# Redesigning a nanobody against a small secreted fungal protein

The target, a small secreted protein from leotiomyceta or possibly one domain of it: MQYSTILAILATATSSLAAPLASAQPTWTIQDFQRTCATDGTSCNYSYAINTNDGSAATKCTYTVTGTSADPAARKAYQDVSCGNYRIGSTWSGQFGADHGFQTLSVVNGAKIVYPAYTDAQLASGGVVKPDQSYEAQPWP

The starting binder, a 112-residue nanobody (VHH): EVQLVESGGGLVQAGGSLRLSCVASGIRPIILFMAWYRQPPGNERDWVATILGGVTLYADSVKGRFTVSRDNAKNTLYLQMNSLEPEDTATYYCWDIIKQIWGQGTLVTVSS

The site spans target strands (F102, T104, A117, T119, Q133 to E136), loops (including Q95, F96, H100, Y115, Q138 and P139) and helical Q122. The binder meets it with all three complementarity-determining regions (CDRs) and framework residues Y37 and W47. Numbering is sequential along each chain, not by an antibody scheme.

All structures here are modelled, and every binding effect is a prediction rather than a measurement. Each mutant is compared with the parent sequence, the best design up to that point.

## Mutant 1

Were the binder to take on T50->S, L52->S and G53->A in CDR2, the predicted result would be a large loss of binding. In the parent sequence, T50 rests against target F96, L52 meets target F102, and G53 grazes target Y135. The mutant cannot be placed reliably, perhaps because two serines offer those aromatic rings too little nonpolar surface.

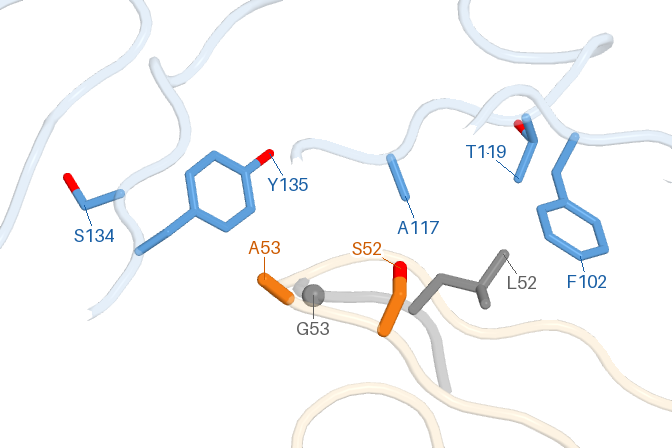
G53->A and L52->S near target F102 and Y135, with old side chains gray, new ones orange and target residues blue. Here and below, any dashes link polar atoms that lie close in one sampled model; the description keeps to bonds found in a majority of the models.

## Mutant 2

For the R28->G, P29->A and V55->A mutant, predicted affinity declines. Glycine in CDR1 gives up the arginine's hydrogen bond to target Q138 and its contact with P139. A55 in CDR2 only brushes target T119 and Q122, where valine sits snugly, and binder A35 loses target F96. Position 29 makes no lasting contact either way.

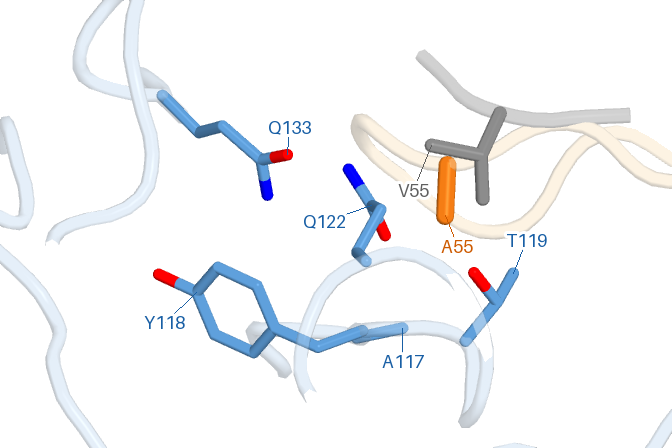
V55->A beside target T119 and Q122.

## Mutant 3

If you make R28->Q and L52->Y, predicted binding goes down sharply. No dependable complex emerges. Glutamine may lack the arginine's reach toward target Q138 and P139, or tyrosine may fit poorly against target F102.

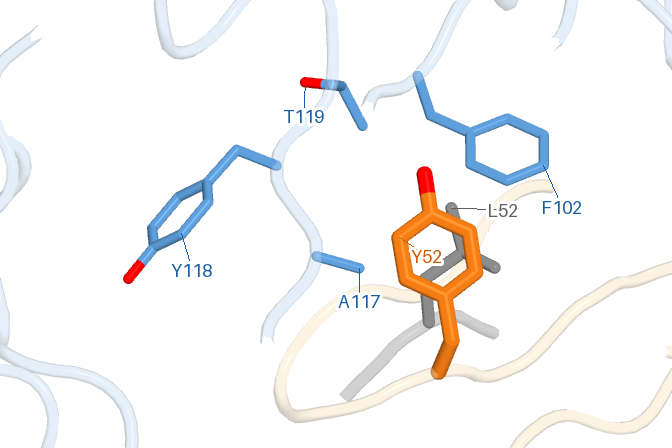
L52->Y beside target F102 and A117.

## Mutant 4

With F33->L, L57->Q and I97->T, the expected result is a loss of binding. In CDR1, leucine keeps target T104 but drops the phenylalanine's contacts with Y115 and A117. In CDR3, the smaller, polar threonine loosens the contact with target F96. New hydrogen bonds, from binder Q57 to the target H100 backbone and from binder W95 to target Q95, apparently do not compensate.

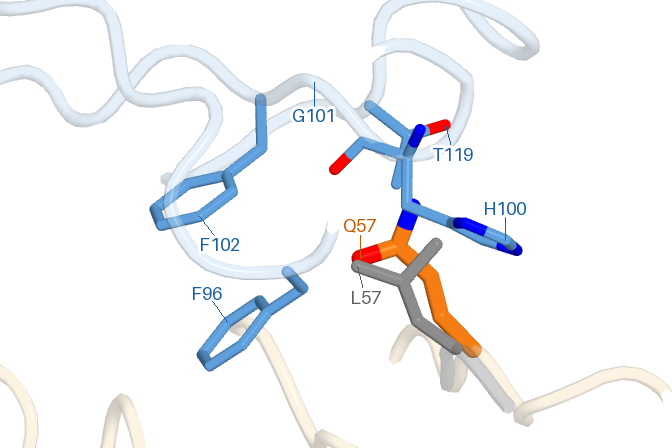
L57->Q beside target H100 and T119.

## Mutant 5

For the F33->N, L52->F and L57->Y mutant, predicted affinity declines steeply. The ring that lies against target T104, Y115 and A117 is removed, while rings replace the leucines facing target F102, H100 and T119. CDR2 may become crowded, but without a reliable model of the complex the cause stays open.

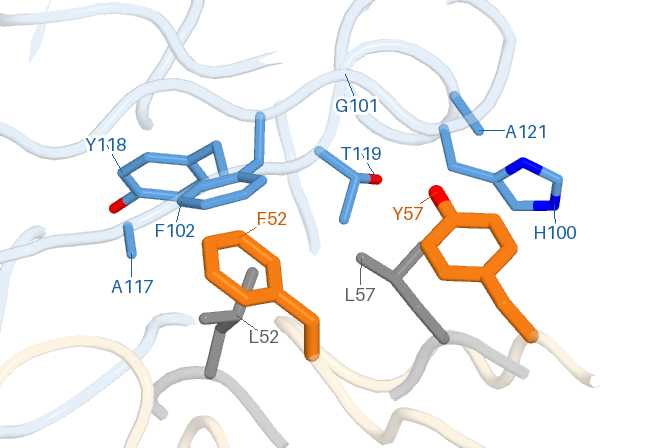
L52->F and L57->Y near target H100, F102 and T119.

## Mutant 6

If you make A35->V and L52->F, modelled binding goes down. V35 in CDR1 still meets target F96, and F52 adds target A117 and Y118 to F102. Binder Y58 also gains a backbone hydrogen bond to target H100. However, binder F33 loses target Y115 and binder I97 loses target F96, suggesting that added bulk disturbs neighbouring contacts.

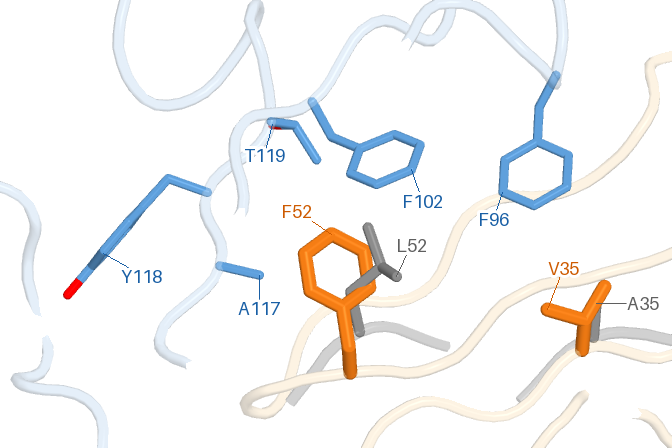
L52->F and A35->V near target F96 and F102.

## Mutant 7

Were the binder to take on R28->M, T50->W and I97->Y, a large loss of binding would be expected. Methionine keeps neither arginine contact. W50 stays on target F96, but Y97 leaves it for F102 and a hydrogen bond to T104. The binder shifts, separating its A35 from target F96 and its W47 from target H100. Two large rings may overfill the space around F96.

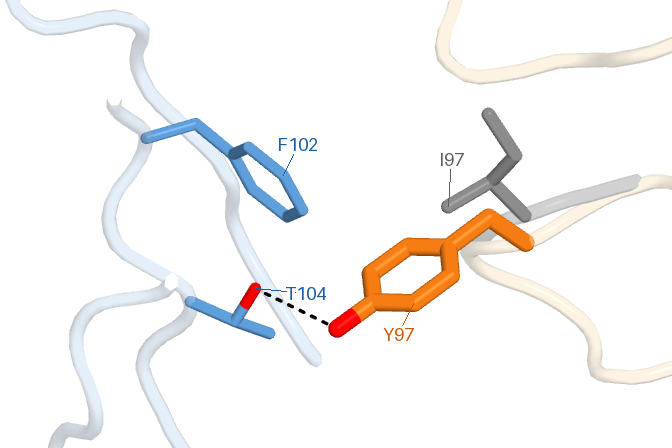
I97->Y near target F102 and T104, with the old binder laid onto the new pose.

## Mutant 8

For the T50->I, L52->M and Y58->T mutant, computed affinity declines. I50 retains target F96, M52 reaches target T119 as well as F102, and T58 gives up a faint contact with target H100. The binder shifts and its A35 loses target F96, so hydrophobic character alone seems insufficient here without the matching shape.

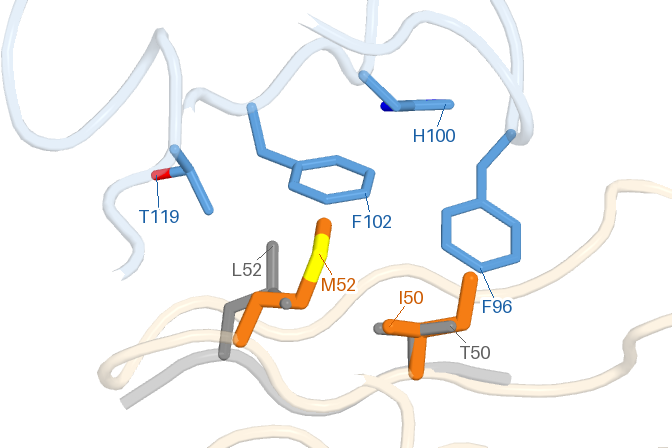
L52->M and T50->I near target F96, F102 and T119, with the old binder laid onto the new pose.

## Mutant 9

If you make L52->F, V55->D and Y58->K, predicted binding falls far. The binder docks differently, with F52 on target T119 instead of F102. Neither new charged residue holds a contact, and the valine's packing against target T119 and Q122 is gone. Burying charges is costly, which may favor the different arrangement.

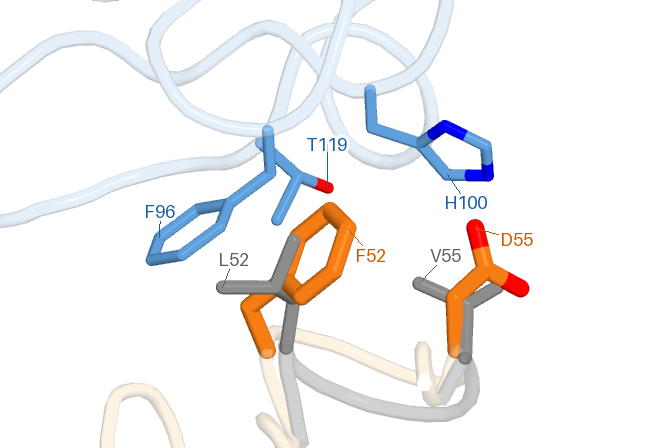
V55->D and L52->F with target F96, H100 and T119, the old binder laid onto the new pose.

## Mutant 10

With F33->N, G53->H and L57->M, the predicted result is a large improvement in binding. N33 trades aromatic packing for a hydrogen bond to the target Y115 backbone. Where glycine only grazes target Y135, histidine lies against Q133 and Y135 and hydrogen-bonds to the S134 backbone. M57 keeps target H100 but not T119. Binder L32 gains target Y135, and binder I97 gains target F102.

Polar side chains pairing with exposed backbone plausibly help, although no replacement is tested alone. F33->N also occurs in mutant 5, so its companions matter. This mutant becomes the parent sequence.

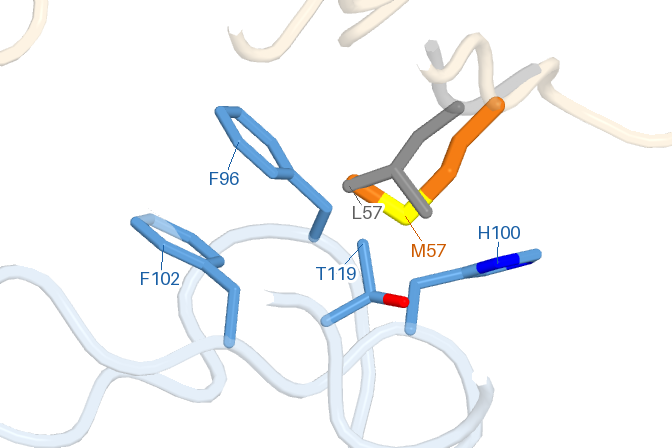
L57->M near target F96, H100 and T119.

## Mutant 11

For the R28->H, I30->V and V55->L mutant, predicted affinity declines sharply. H28 keeps target P139 but loses Q138, and L55 keeps target Q122 but loses T119. V30 in CDR1 preserves the isoleucine's contact with target Q138. These modest changes do not fully explain so large a drop.

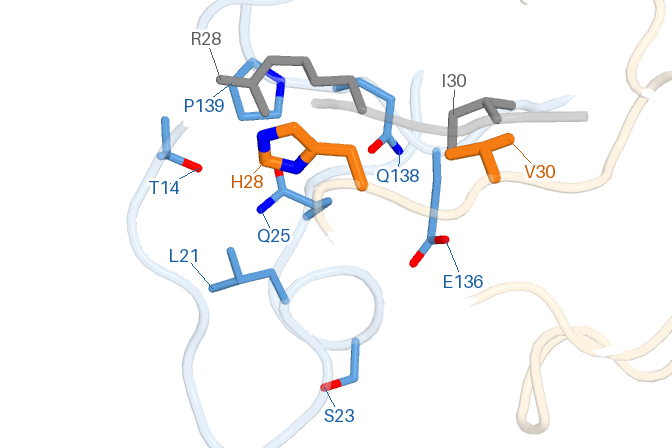
R28->H and I30->V near target Q138 and P139.

## Mutant 12

If you make I30->N and G54->D, expected binding goes up. Asparagine only skims target E136 and Q138, whereas isoleucine sits against Q138, and position 54 in CDR2 has no persistent contact before or after. Polar residues may suit these exposed positions, but the contacts do not account for the gain. Both replacements join the parent sequence.

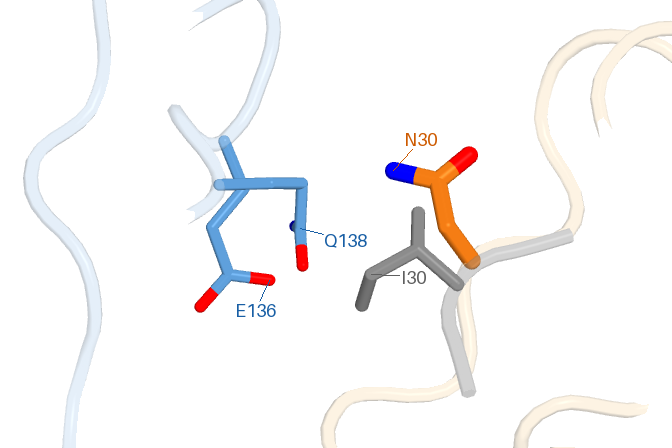
I30->N beside target E136 and Q138.

## Mutant 13

Were the binder to take on L52->I, H53->S and I98->L, the modelled result would be a large loss of binding. I52 retains target F102 and A117, and L98 in CDR3 retains target Y115. Serine keeps target Y135 but seems too short for Q133 and the S134 backbone. The binder shifts, breaking the hydrogen bond from its N33 and parting its I97 from target F102 and its R28 from target Q25.

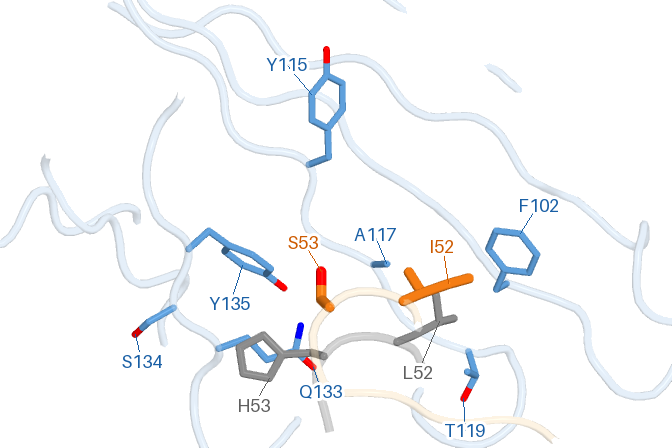
H53->S and L52->I near target F102, Q133, S134 and Y135.

## Mutant 14

For the L52->Y and I97->R mutant, predicted affinity declines steeply. No trustworthy complex results. Both original side chains touch target F102, with L52 also on A117 and I97 on F96. A polar ring and a positive charge probably suit this nonpolar patch badly.

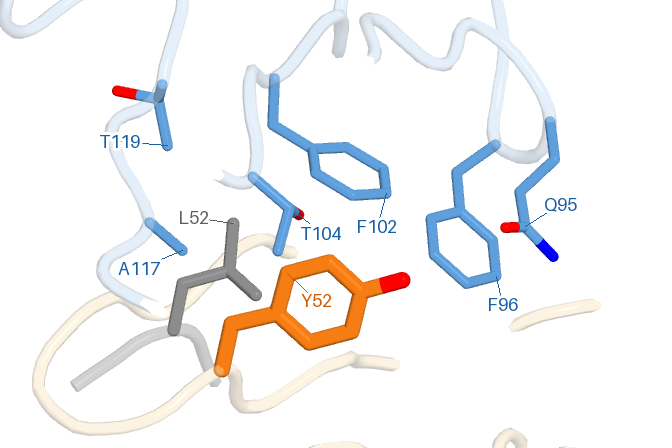
L52->Y near target F102 and A117.

## Mutant 15

If you make R28->K, L52->N and M57->I, computed binding drops greatly. The mutant has no reliable placement. Asparagine may be too polar for target F102 and A117. The other replacements reshape side chains that meet target Q25 and P139 (R28) and F96, H100 and T119 (M57), so the cause is unresolved.

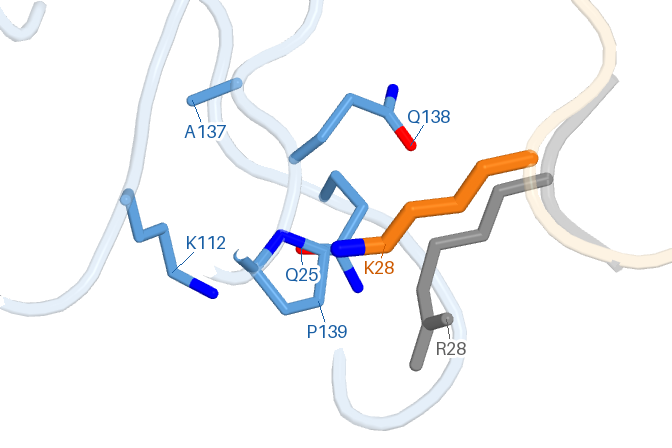
R28->K near target Q25, Q138 and P139, with the mutant laid onto the earlier design's pose.

## Mutant 16

With P29->A, L32->A and V55->A, the predicted result is an improvement in binding. A29 now brushes target Q138, A32 keeps the leucine's contact with target Y135, and A55 loosens against target T119 and Q122. Binder R28 leaves target Q25 and gains a hydrogen bond to the P141 backbone, perhaps because the trimmed CDR1 settles differently.

Mutant 2 shares two of these replacements but removes R28. That hints at the arginine's value, though the sequences differ elsewhere too. All three alanines enter the parent sequence.

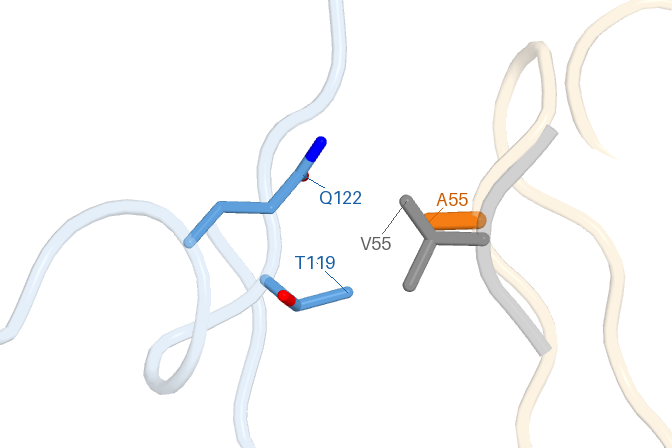
V55->A beside target T119 and Q122.

## Mutant 17

For the R28->L, H53->I and I98->Y mutant, expected affinity declines sharply. L28 loses all of the arginine's target contacts, and I53 keeps only target Y135, since hydrocarbon side chains cannot replace the hydrogen bonds. Y98 hydrogen-bonds to target T104 but abandons Y115. Binder A55 gains target Q122, while binder I97 loses target F102.

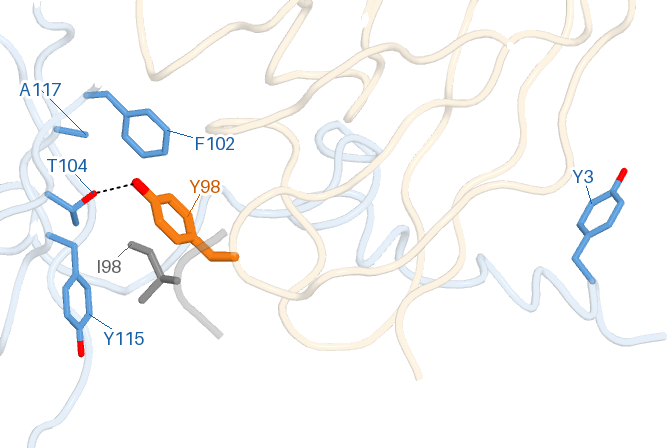
I98->Y near target T104 and Y115.

## Mutant 18

If you make R28->K, T50->R and I97->G, predicted binding goes far down. The complex cannot be modelled with confidence. Arginine brings charge to a position facing target F96, and glycine removes a side chain touching target F96 and F102. Lysine may also fail to reproduce the bond from binder R28 to target P141.

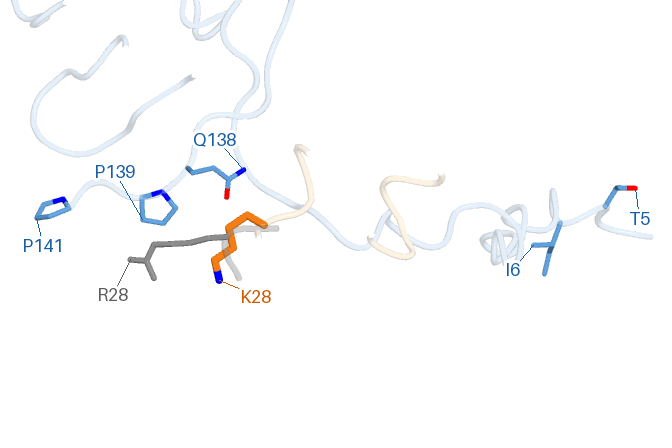
R28->K near target Q138, P139 and P141.

## The resulting design

The best design is mutant 16, which also carries the replacements from mutants 10 and 12: EVQLVESGGGLVQAGGSLRLSCVASGIRANIANMAWYRQPPGNERDWVATILHDATMYADSVKGRFTVSRDNAKNTLYLQMNSLEPEDTATYYCWDIIKQIWGQGTLVTVSS

Its interface is modelled with confidence, and it is predicted to bind far better than the starting binder.

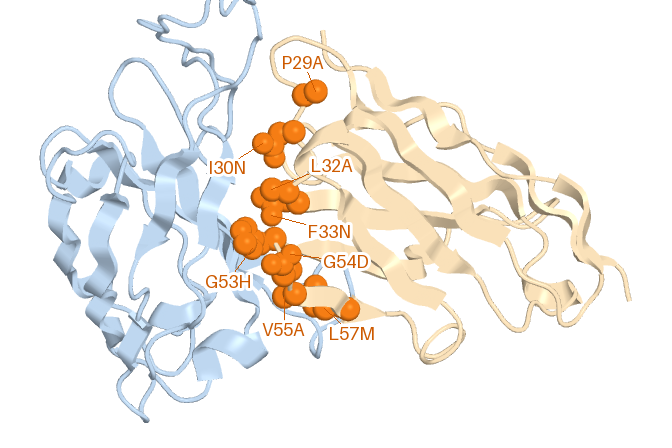
The final complex, with the target pale blue, the binder pale orange and side chains that differ from the start as orange spheres.

## What this target wants

The predictions favor a closely fitted, largely nonpolar core. Binder A35, Y37, W47, T50 and I97 surround target F96, while L52 and I97 cover target F102. Binder M57 and W47 meet target H100, and I98 meets target T104 and Y115.

Around this core, they favor side chains that hydrogen-bond to the target backbone: N33 to target Y115, H53 to target S134, and R28 to target P141. The best design also has alanines at binder positions 29, 32 and 55 and polar residues at 30 and 54.

Because replacements always come in groups, individual credit remains an inference. Still, every mutant that alters binder R28, T50, L52 or I97 is predicted to bind worse, as are both that replace H53. The predictions argue against removing the hydrogen-bonding side chains at the rim, and against putting charge, bulky rings or much smaller residues in place of those facing target F96 and F102.